Recognition of Mediator subunit 31 by an antibody Fv

An arginine stands out on one face of Mediator of RNA polymerase II transcription subunit 31 from Eremothecium gossypii. It sits where a loop gives way to a helix, on a surface it shares with several tyrosines and other charged residues. This protein is the target, and the binder is an antibody Fv.

Target sequence: MSAKSSEPPFEPSSEGEQLPSRFEVELEFVQSLANIPYVTFLLTQHQIWQDPRFKAYLKYLEYWCEPPYTQFIVYPNCLFVLKLLNSFLDKAVENEDGILEGAEDLPKVIQMQGGEWMNQMVERWRG

Starting heavy and light chains: VH: QITLKESGPTLVKPTQTLTLTCTFSGFSLSTAGVIASWIRQPPGKALEWLALIFSTGGTLNNPSLKSRLTVTKDTSKNQVVLTMTNMDPVDTATYYCARSTPDHPLDYWGQGTLVTVSS VL: DIQMTQSPSSLSTSVGDRVTITCRASQGIMNYLAWYQQKPGKAPKLLIYEATNLESGVASRFSGSGSGTDFTFTISSLQPEDVATYFCQQDSLASTTFGQGTKLEIK

Predicted starting complex, target first:
Amino acid sequence: MSAKSSEPPFEPSSEGEQLPSRFEVELEFVQSLANIPYVTFLLTQHQIWQDPRFKAYLKYLEYWCEPPYTQFIVYPNCLFVLKLLNSFLDKAVENEDGILEGAEDLPKVIQMQGGEWMNQMVERWRG
Amino acid sequence: QITLKESGPTLVKPTQTLTLTCTFSGFSLSTAGVIASWIRQPPGKALEWLALIFSTGGTLNNPSLKSRLTVTKDTSKNQVVLTMTNMDPVDTATYYCARSTPDHPLDYWGQGTLVTVSS
Amino acid sequence: DIQMTQSPSSLSTSVGDRVTITCRASQGIMNYLAWYQQKPGKAPKLLIYEATNLESGVASRFSGSGSGTDFTFTISSLQPEDVATYFCQQDSLASTTFGQGTKLEIK
Repeated sequence: MSAKSSEPPFEPSSEGEQLPSRFEVELEFVQSLANIPYVTFLLTQHQIWQDPRFKAYLKYLEYWCEPPYTQFIVYPNCLFVLKLLNSFLDKAVENEDGILEGAEDLPKVIQMQGGEWMNQMVERWRG
Repeated sequence: QITLKESGPTLVKPTQTLTLTCTFSGFSLSTAGVIASWIRQPPGKALEWLALIFSTGGTLNNPSLKSRLTVTKDTSKNQVVLTMTNMDPVDTATYYCARSTPDHPLDYWGQGTLVTVSS
Repeated sequence: DIQMTQSPSSLSTSVGDRVTITCRASQGIMNYLAWYQQKPGKAPKLLIYEATNLESGVASRFSGSGSGTDFTFTISSLQPEDVATYFCQQDSLASTTFGQGTKLEIK
């Protein structure tokens, strides 16, 4: 199966050649936060939100809010959603069932008003 | 020219708290996407990641040590500080600080400082 | 928690030989793997990032391949200055672990 002829004209590329870079993956993921149904789906995955690695990852992704990375953002409301989620997670308290208090309200808050309501909620969560 | 330098005590006694400082030159810790990391290496052994701090201020500690570790930064001094409590002789190692960018992991390292834990 | 298993632990070979070192992840890490060179008494030096990309200023005899769980580091023609310990590192999703290292010597 190896493409080891005297020319490598059909050397099968490793799966790694087709994998996106970390930059591309992170850009795609951070912009997916503009998709409110997707954010709602993520918020129902309680195990993910309790994982400190995922919380750290969302905090790490805030670098997209700064130059030169901001220039690549096509859907700028994704950055407001990211900041809102991180503000919530910084102050979050688990209830008796291990579920983060107030998490069920975040999709509604994001959806209720455009930028003005989202800005008000961001200010509240920034602390 | 980017450089990192670890500073702090080279000898601590068991149960004491270790405090190490990494001073960065040639770039700012506030640079977007920069991650500062602490790594240690016991003599003749593998590298072990300890903790990191993002340019955005969040931290992550190695879960096996997480209650013992605190990482902070002072951007006005361009410094990152590691605090490690309850030191034990098994913690004897060379301690490194290093930086990452989003694409390039641990691309610059300090020279390291040997910390010996003994009575 | 991702375990990185590196082999061989040590390797003794001749100048000009091809050197191959492998690294296996306990679960898929896509291409988030790096290779480092560490000479005695020195800090590690980044050689390869994202499994296959040569860091700036690193000699072209060094290369990396693989994705998912199985990764390979190659020195195409060993030089005397390549005597060192080599480490792989996974760097996926704010999580990082190192392989145990491969000590490379010239016989």

Every structure and binding effect described here is computed, not measured. Numbering is sequential along each chain, not by an antibody scheme. Each round changes the best design so far, called the reference. The starting design has no reliable placement on the target, so what its residues touch is unknown.

Round 1 combines heavy G58E in CDR-H2 with light D91Y in CDR-L3. All told, the variant is predicted to bind as poorly as the reference. Adding a carboxylate to one loop and trading another for a ring leaves the placement uncertain, and neither change is kept.

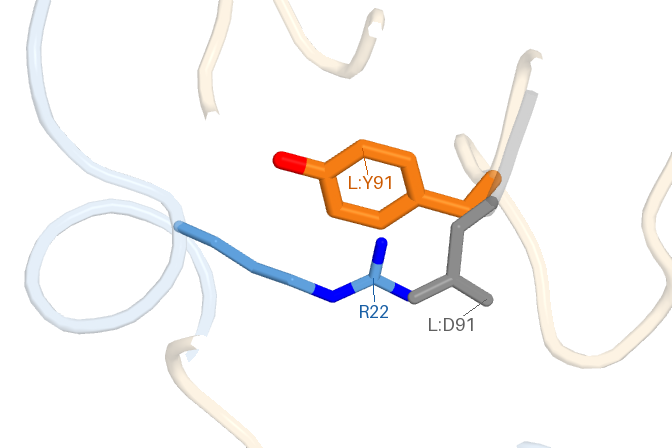
Light D91Y beside target R22, with the old side chain gray, the new one orange and the target blue. In every panel, a dashed line is a polar contact in that particular model; the description keeps to bonds found in a majority of the models.

Round 2 makes light M30F/L93M, exchanging hydrophobic side chains in CDR-L1 and CDR-L3. Engineered into the reference, the pair leaves computed binding just as poor. No dependable interface emerges, and both changes are dropped.

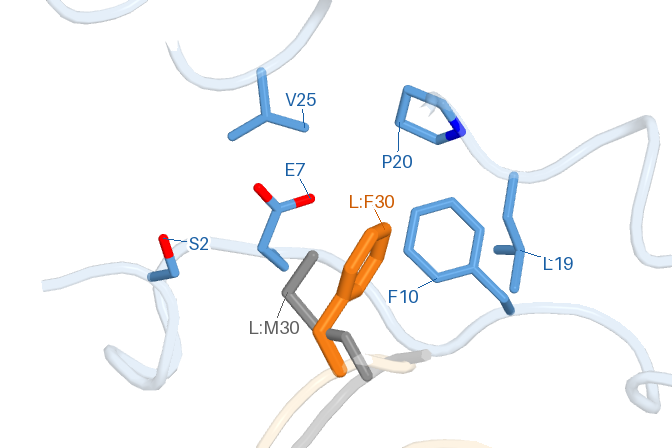
Light M30F with target F10, L19, P20 and V25.

Round 3 adds a hydroxyl to CDR-H1 and lengthens an acid in CDR-H3 through heavy A32S/D103E. After these changes, the binder is expected to match the reference's poor affinity. Its contacts remain unresolved, and the reference stands.

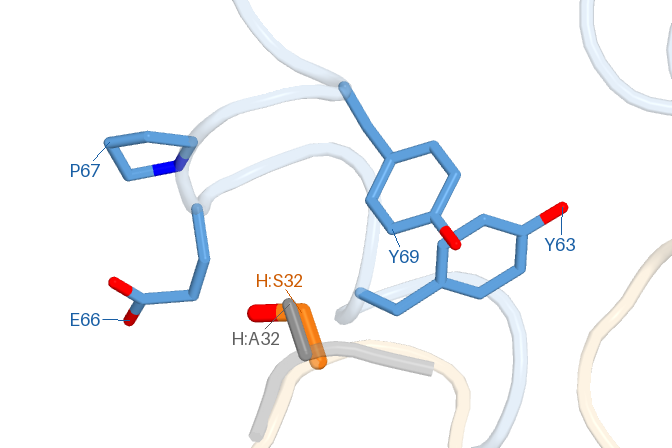
Heavy A32S with target Y63, E66, P67 and Y69.

Round 4 takes heavy A32S alone. In summary, the prediction is a neutral change. One extra hydroxyl does not settle the Fv on the target, so alanine stays.

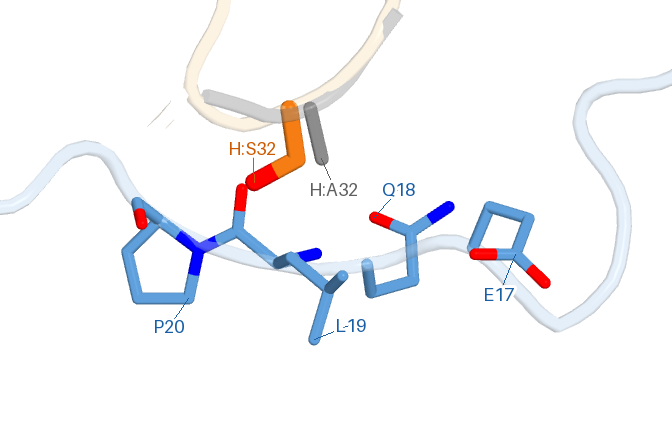
Heavy A32S with target E17, Q18, L19 and P20, the old binder laid onto the new pose.

Round 5 makes heavy T56P, putting a backbone-constraining proline into CDR-H2. All told, modelled binding is no different. The orientation is still doubtful, and threonine is retained.

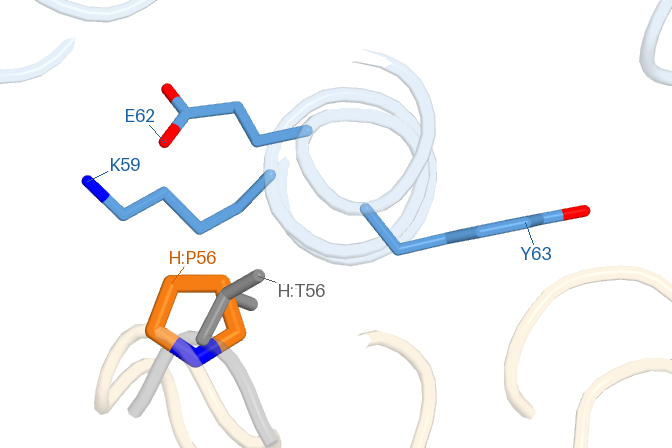
Heavy T56P with target K59, E62 and Y63.

Round 6 places tyrosines in CDR-H2 and CDR-H3 with heavy T56Y/P102Y. Built into the reference, they leave predicted binding equally poor. Tyrosine can both pack and hydrogen-bond, but neither ring finds a definite partner, and neither is kept.

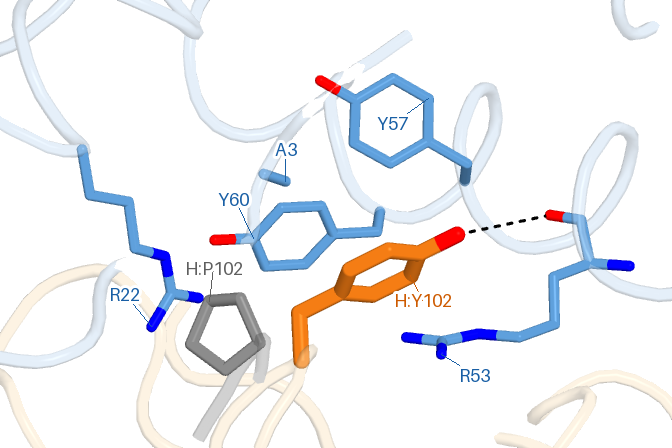
Heavy P102Y with target R22, R53, Y57 and Y60, the old binder laid onto the new pose.

Round 7 pairs heavy T56N with light Y32D, which turns a CDR-L1 ring into an acid. After both, computed affinity is level with the reference. This more polar variant also lacks a trustworthy placement and is set aside.

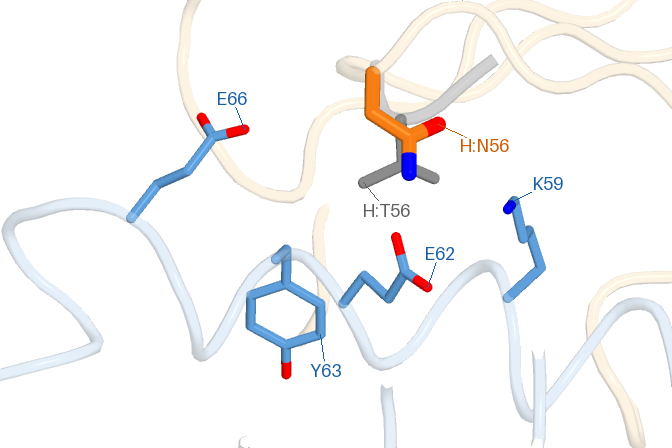
Heavy T56N with target K59, E62, Y63 and E66.

Round 8 adds hydrophobic surface to each chain's first CDR through heavy A32L and light N31M. The predicted result is roughly neutral. No contacts can be assigned with assurance, and the starting design remains the reference.

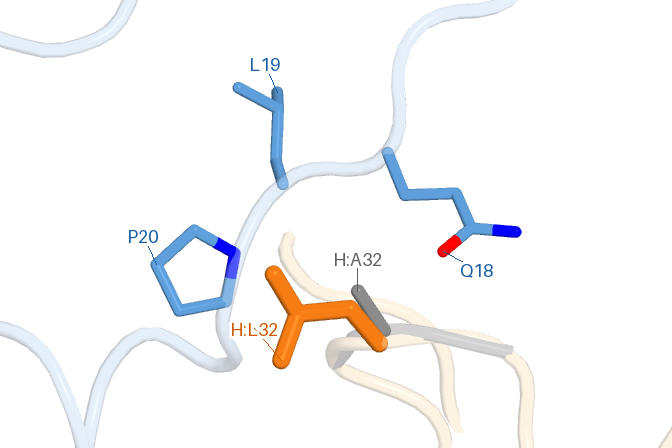
Heavy A32L with target Q18, L19 and P20, the old binder laid onto the new pose.

Round 9 replaces a CDR-H3 acid with a branched hydrocarbon, heavy D103V. All told, the variant is expected to bind just as poorly. Removing this charge does not define an interface, and the change is dropped.

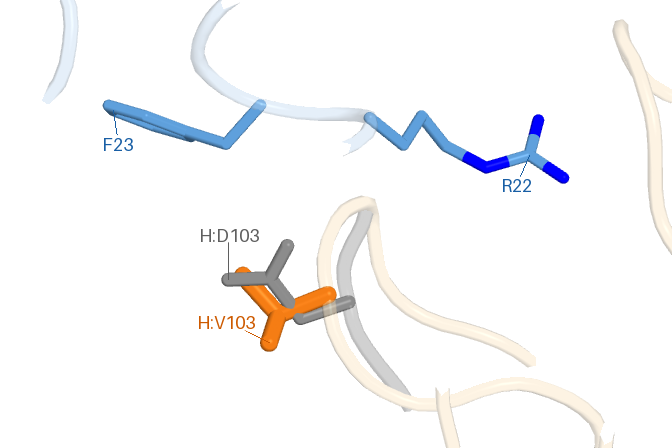
Heavy D103V with target R22 and F23.

Round 10 trims hydrophobic residues in CDR-H1 and CDR-H2 with heavy I35V/F54L. Engineered into the reference, the pair makes no difference to modelled binding. The complex stays ill-defined, and neither change is carried forward.

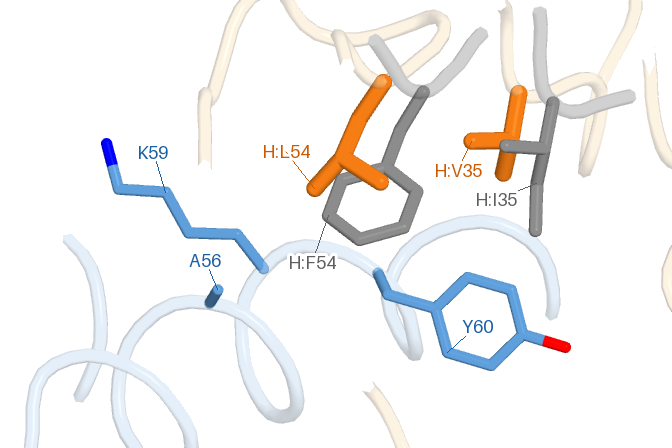
Heavy I35V/F54L with target A56, K59 and Y60.

Round 11 takes light D91Y alone, replacing a CDR-L3 acid with a ring. After this change, the binder shows a large predicted gain in affinity and becomes the reference. The Fv now has a credible placement, in which light Y91 lies against target R22 and hydrogen-bonds to it through the binder's backbone. An aromatic face suits arginine's flat, charged end, which may help fix the orientation. Round 1 differs only by heavy G58E, so that glutamate appears to cancel the benefit.

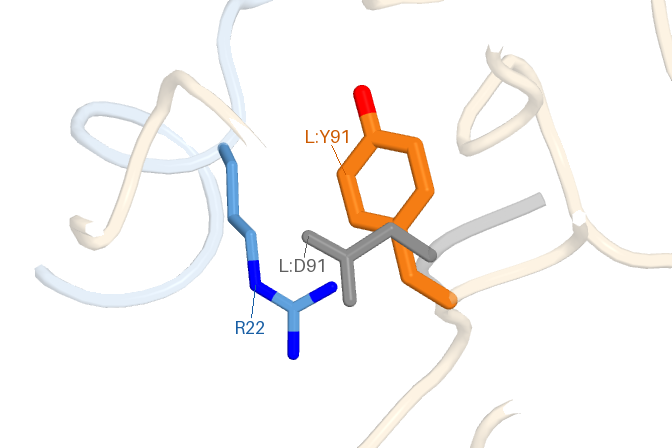
Light D91Y with target R22.

Round 12 makes heavy P102Y in CDR-H3, where the proline rests on target Y63. In summary, the prediction is a large setback, and proline stays. The variant no longer has a reliable orientation. Proline's compact ring often sits well on an aromatic face, and tyrosine probably either crowds that fit or alters the loop's shape.

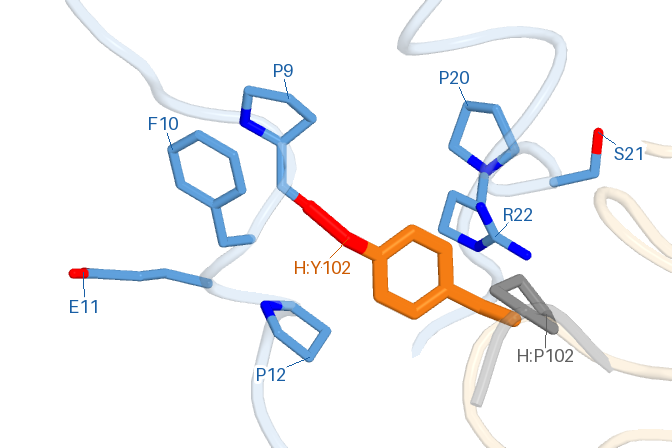
Heavy P102Y with target F10, P20, S21 and R22, the old binder laid onto the new pose.

Round 13 joins heavy F54V to light A94L. The CDR-H2 phenylalanine contacts target A56 and Y60, and the CDR-L3 alanine contacts target A56 and Y57. All told, the variant is predicted to bind slightly more strongly, and it becomes the reference. Heavy V54 meets target K59 and Y60, light L94 adds target Y60 to the alanine's contacts, and heavy A32 reaches target Y63. Shrinking one side chain while enlarging the other may improve the fit along this helix, though their contributions cannot be separated.

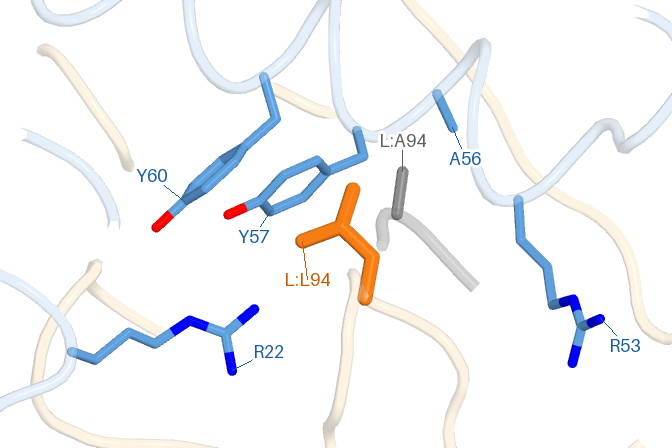
Light A94L with target A56, Y57 and Y60.

Round 14 combines heavy A32H with light M30W. The alanine lies against target Y63, E66 and Y69, while the methionine only grazes target F10 and V25. Introduced into the reference, the pair greatly loosens predicted binding and is rejected. Heavy H32 keeps target E66 and Y69 but loses Y63. Light W30 spreads over target A3, E7, F10, P12, L19 and P20, and hydrogen-bonds to the backbone of A3. Light Q27 and G28 also engage target S6. Histidine may fit the helical surface badly, or contacts with a possibly flexible N-terminus may be costly to form. Either change could be responsible.

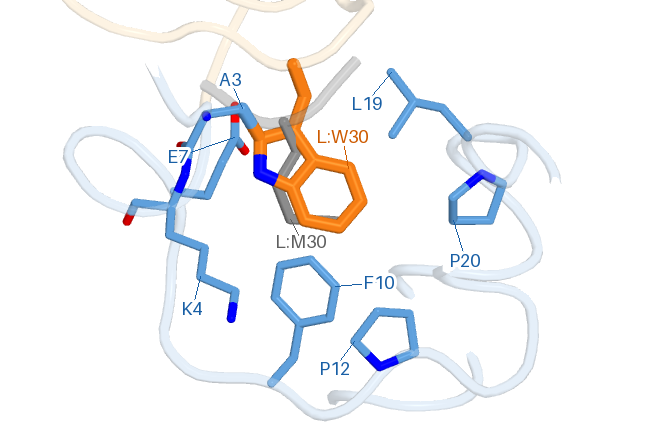
Light M30W with target A3, E7, F10, P12, L19 and P20.

Round 15 makes heavy L60V and light Y32F. The CDR-H2 leucine touches target P52 and R53, and the tyrosine leans on target R22. After both changes, expected affinity is about level with the reference, which stands. Heavy V60 retains only target R53, while light F32 touches target R22 and V25. The light-chain hydroxyl seems dispensable when the ring remains, although opposing effects could be cancelling.

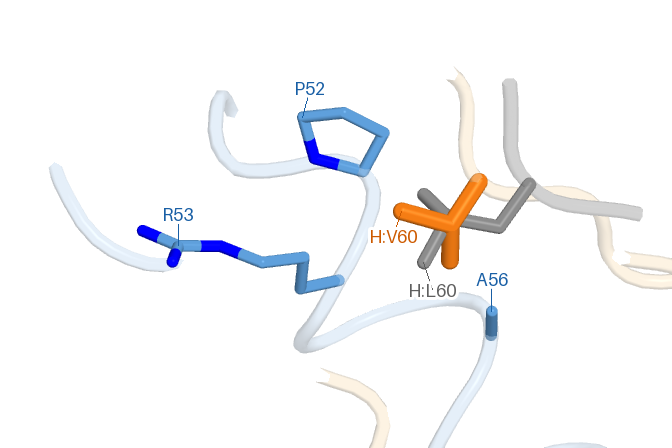
Heavy L60V with target P52, R53 and A56.

Round 16 makes heavy L60V/D103E, changing the same leucine on target P52 and R53 along with an aspartate that just brushes target F23. The computed result is a slight improvement, and both changes enter the reference. Heavy V60 again keeps target R53, and heavy E103 hydrogen-bonds to target Y69. Elsewhere, heavy T56 gains target K59, heavy P102 gains target Y60, and light N31 bonds to the backbone of target P20. Light Y91 loses its hold on target R22, light L94 leaves target Y60, and heavy A32 leaves target Y69. Glutamate's longer reach toward a tyrosine hydroxyl is a plausible reason for the gain, but no variant isolates it.

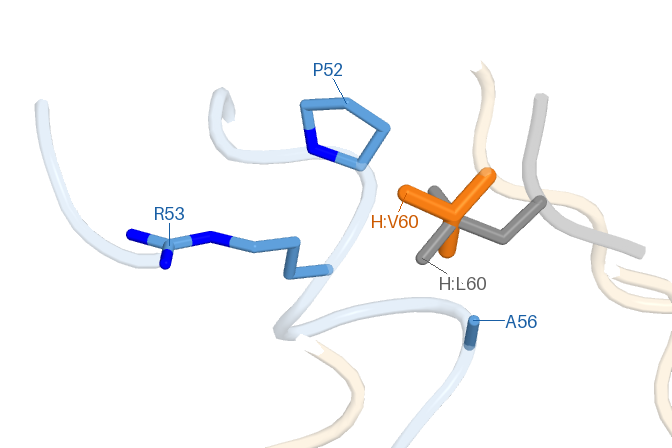
Heavy L60V beside target P52, R53 and A56.

Round 17 pairs heavy T56M with light S95E in CDR-L3. The threonine contacts target K59 and E62 and hydrogen-bonds to the backbone of K59, while the serine touches target R53. All told, the variant is predicted to bind about the same and is not kept. Methionine preserves the packing without the hydrogen bond, and glutamate touches target R53 without forming a salt bridge. Around target R22, backbone bonds from light Y91 and L93 appear as packing by light E50 disappears, so gains and losses may balance.

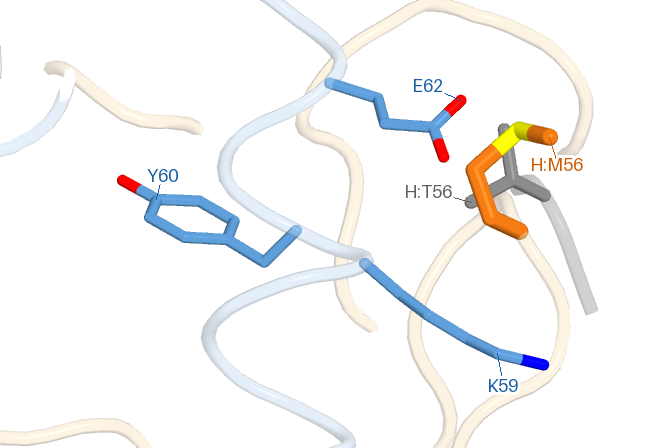
Heavy T56M with target K59, Y60 and E62.

Round 18 makes light Y91D, at a tyrosine that now has no persistent target contact. Engineered into the reference, the change tightens predicted binding and is carried forward. Light D91 forms a salt bridge with target R22 and hydrogen-bonds to it through its own backbone. This apparently outweighs the loss of light N31's bond to target P20 and light E50's packing against target R22. Yet tyrosine is far preferable in round 11. The likely explanation is context: the intervening changes may hold the Fv where the short acid can reach the arginine, as the starting design may not.

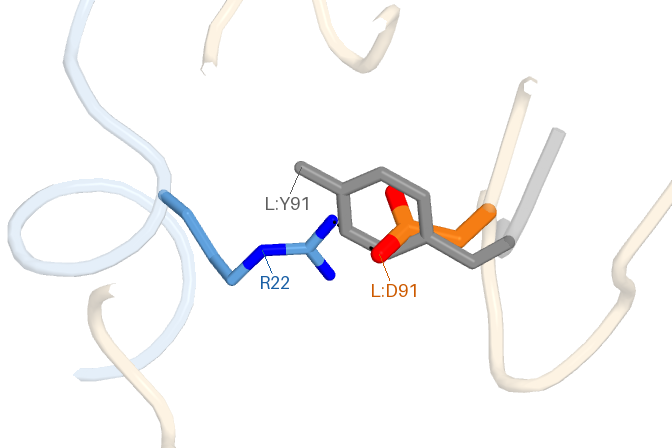
Light Y91D with target R22.

Round 19 makes light M30Q in CDR-L1, where methionine only skims target L19. After this change, modelled affinity is roughly on a par with the reference, so methionine stays. Glutamine is equally peripheral, which may explain the tolerance. Other contacts shift, including a new salt bridge from light D1 to target R53 and loss of the bond from heavy E103 to target Y69, with no clear net effect.

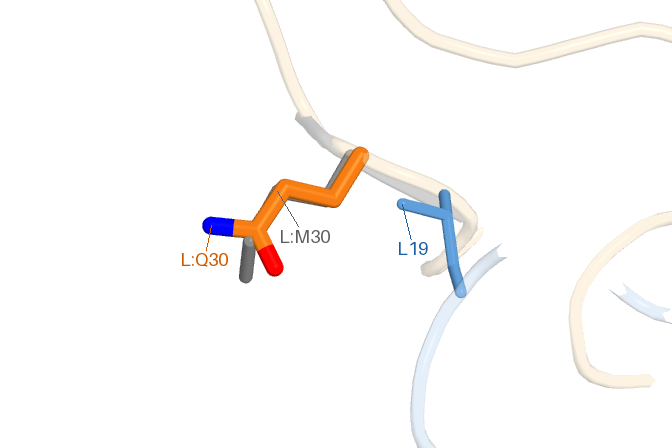
Light M30Q with target L19, the old binder laid onto the new pose.

The best design is that of round 18, which differs from the start by heavy F54V/L60V/D103E and light A94L. It is predicted to bind far better than the start, with moderate confidence in the modelled interface.

Final heavy and light chains: VH: QITLKESGPTLVKPTQTLTLTCTFSGFSLSTAGVIASWIRQPPGKALEWLALIVSTGGTVNNPSLKSRLTVTKDTSKNQVVLTMTNMDPVDTATYYCARSTPEHPLDYWGQGTLVTVSS VL: DIQMTQSPSSLSTSVGDRVTITCRASQGIMNYLAWYQQKPGKAPKLLIYEATNLESGVASRFSGSGSGTDFTFTISSLQPEDVATYFCQQDSLLSTTFGQGTKLEIK

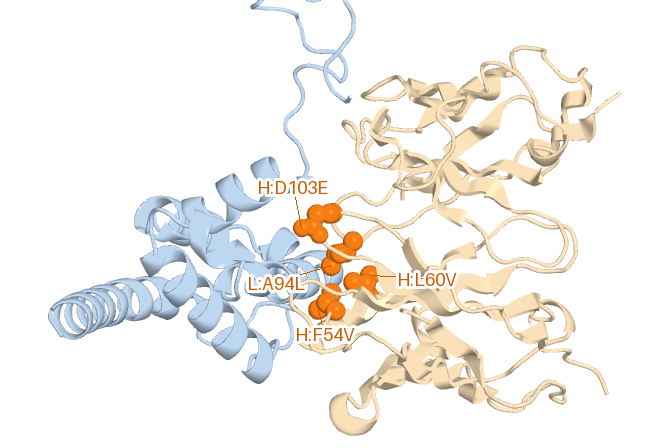
The whole final complex, with the target pale blue, the binder pale orange and side chains that differ from the start as orange spheres.

The predictions favor a binder that engages both target R22 and the tyrosine-rich helical surface. At the arginine, they favor aspartate at light 91 once the other retained changes are present, and tyrosine in the starting background. An aromatic ring at light 32 lies alongside, and light E50 bonds to the arginine's backbone.

Along the helical surface, the favored side chains are mostly compact and nonpolar. Light L93 and L94 together cover target A56 and Y57, heavy I35 and V54 meet target Y60, and heavy V60 meets target R53. Heavy P102 spans target Y60 and Y63, beside a small alanine at heavy 32. Hydrogen bonds come from heavy T56 to the backbone of target K59 and from heavy E103 to target Y69, though neither appears indispensable.

The predictions argue against tyrosine at heavy 102, against heavy H32 combined with light W30, and against glutamate at heavy 58, at least alongside light Y91. They favor a close fit around the arginine and the tyrosines over added bulk that reaches toward the target's N-terminus.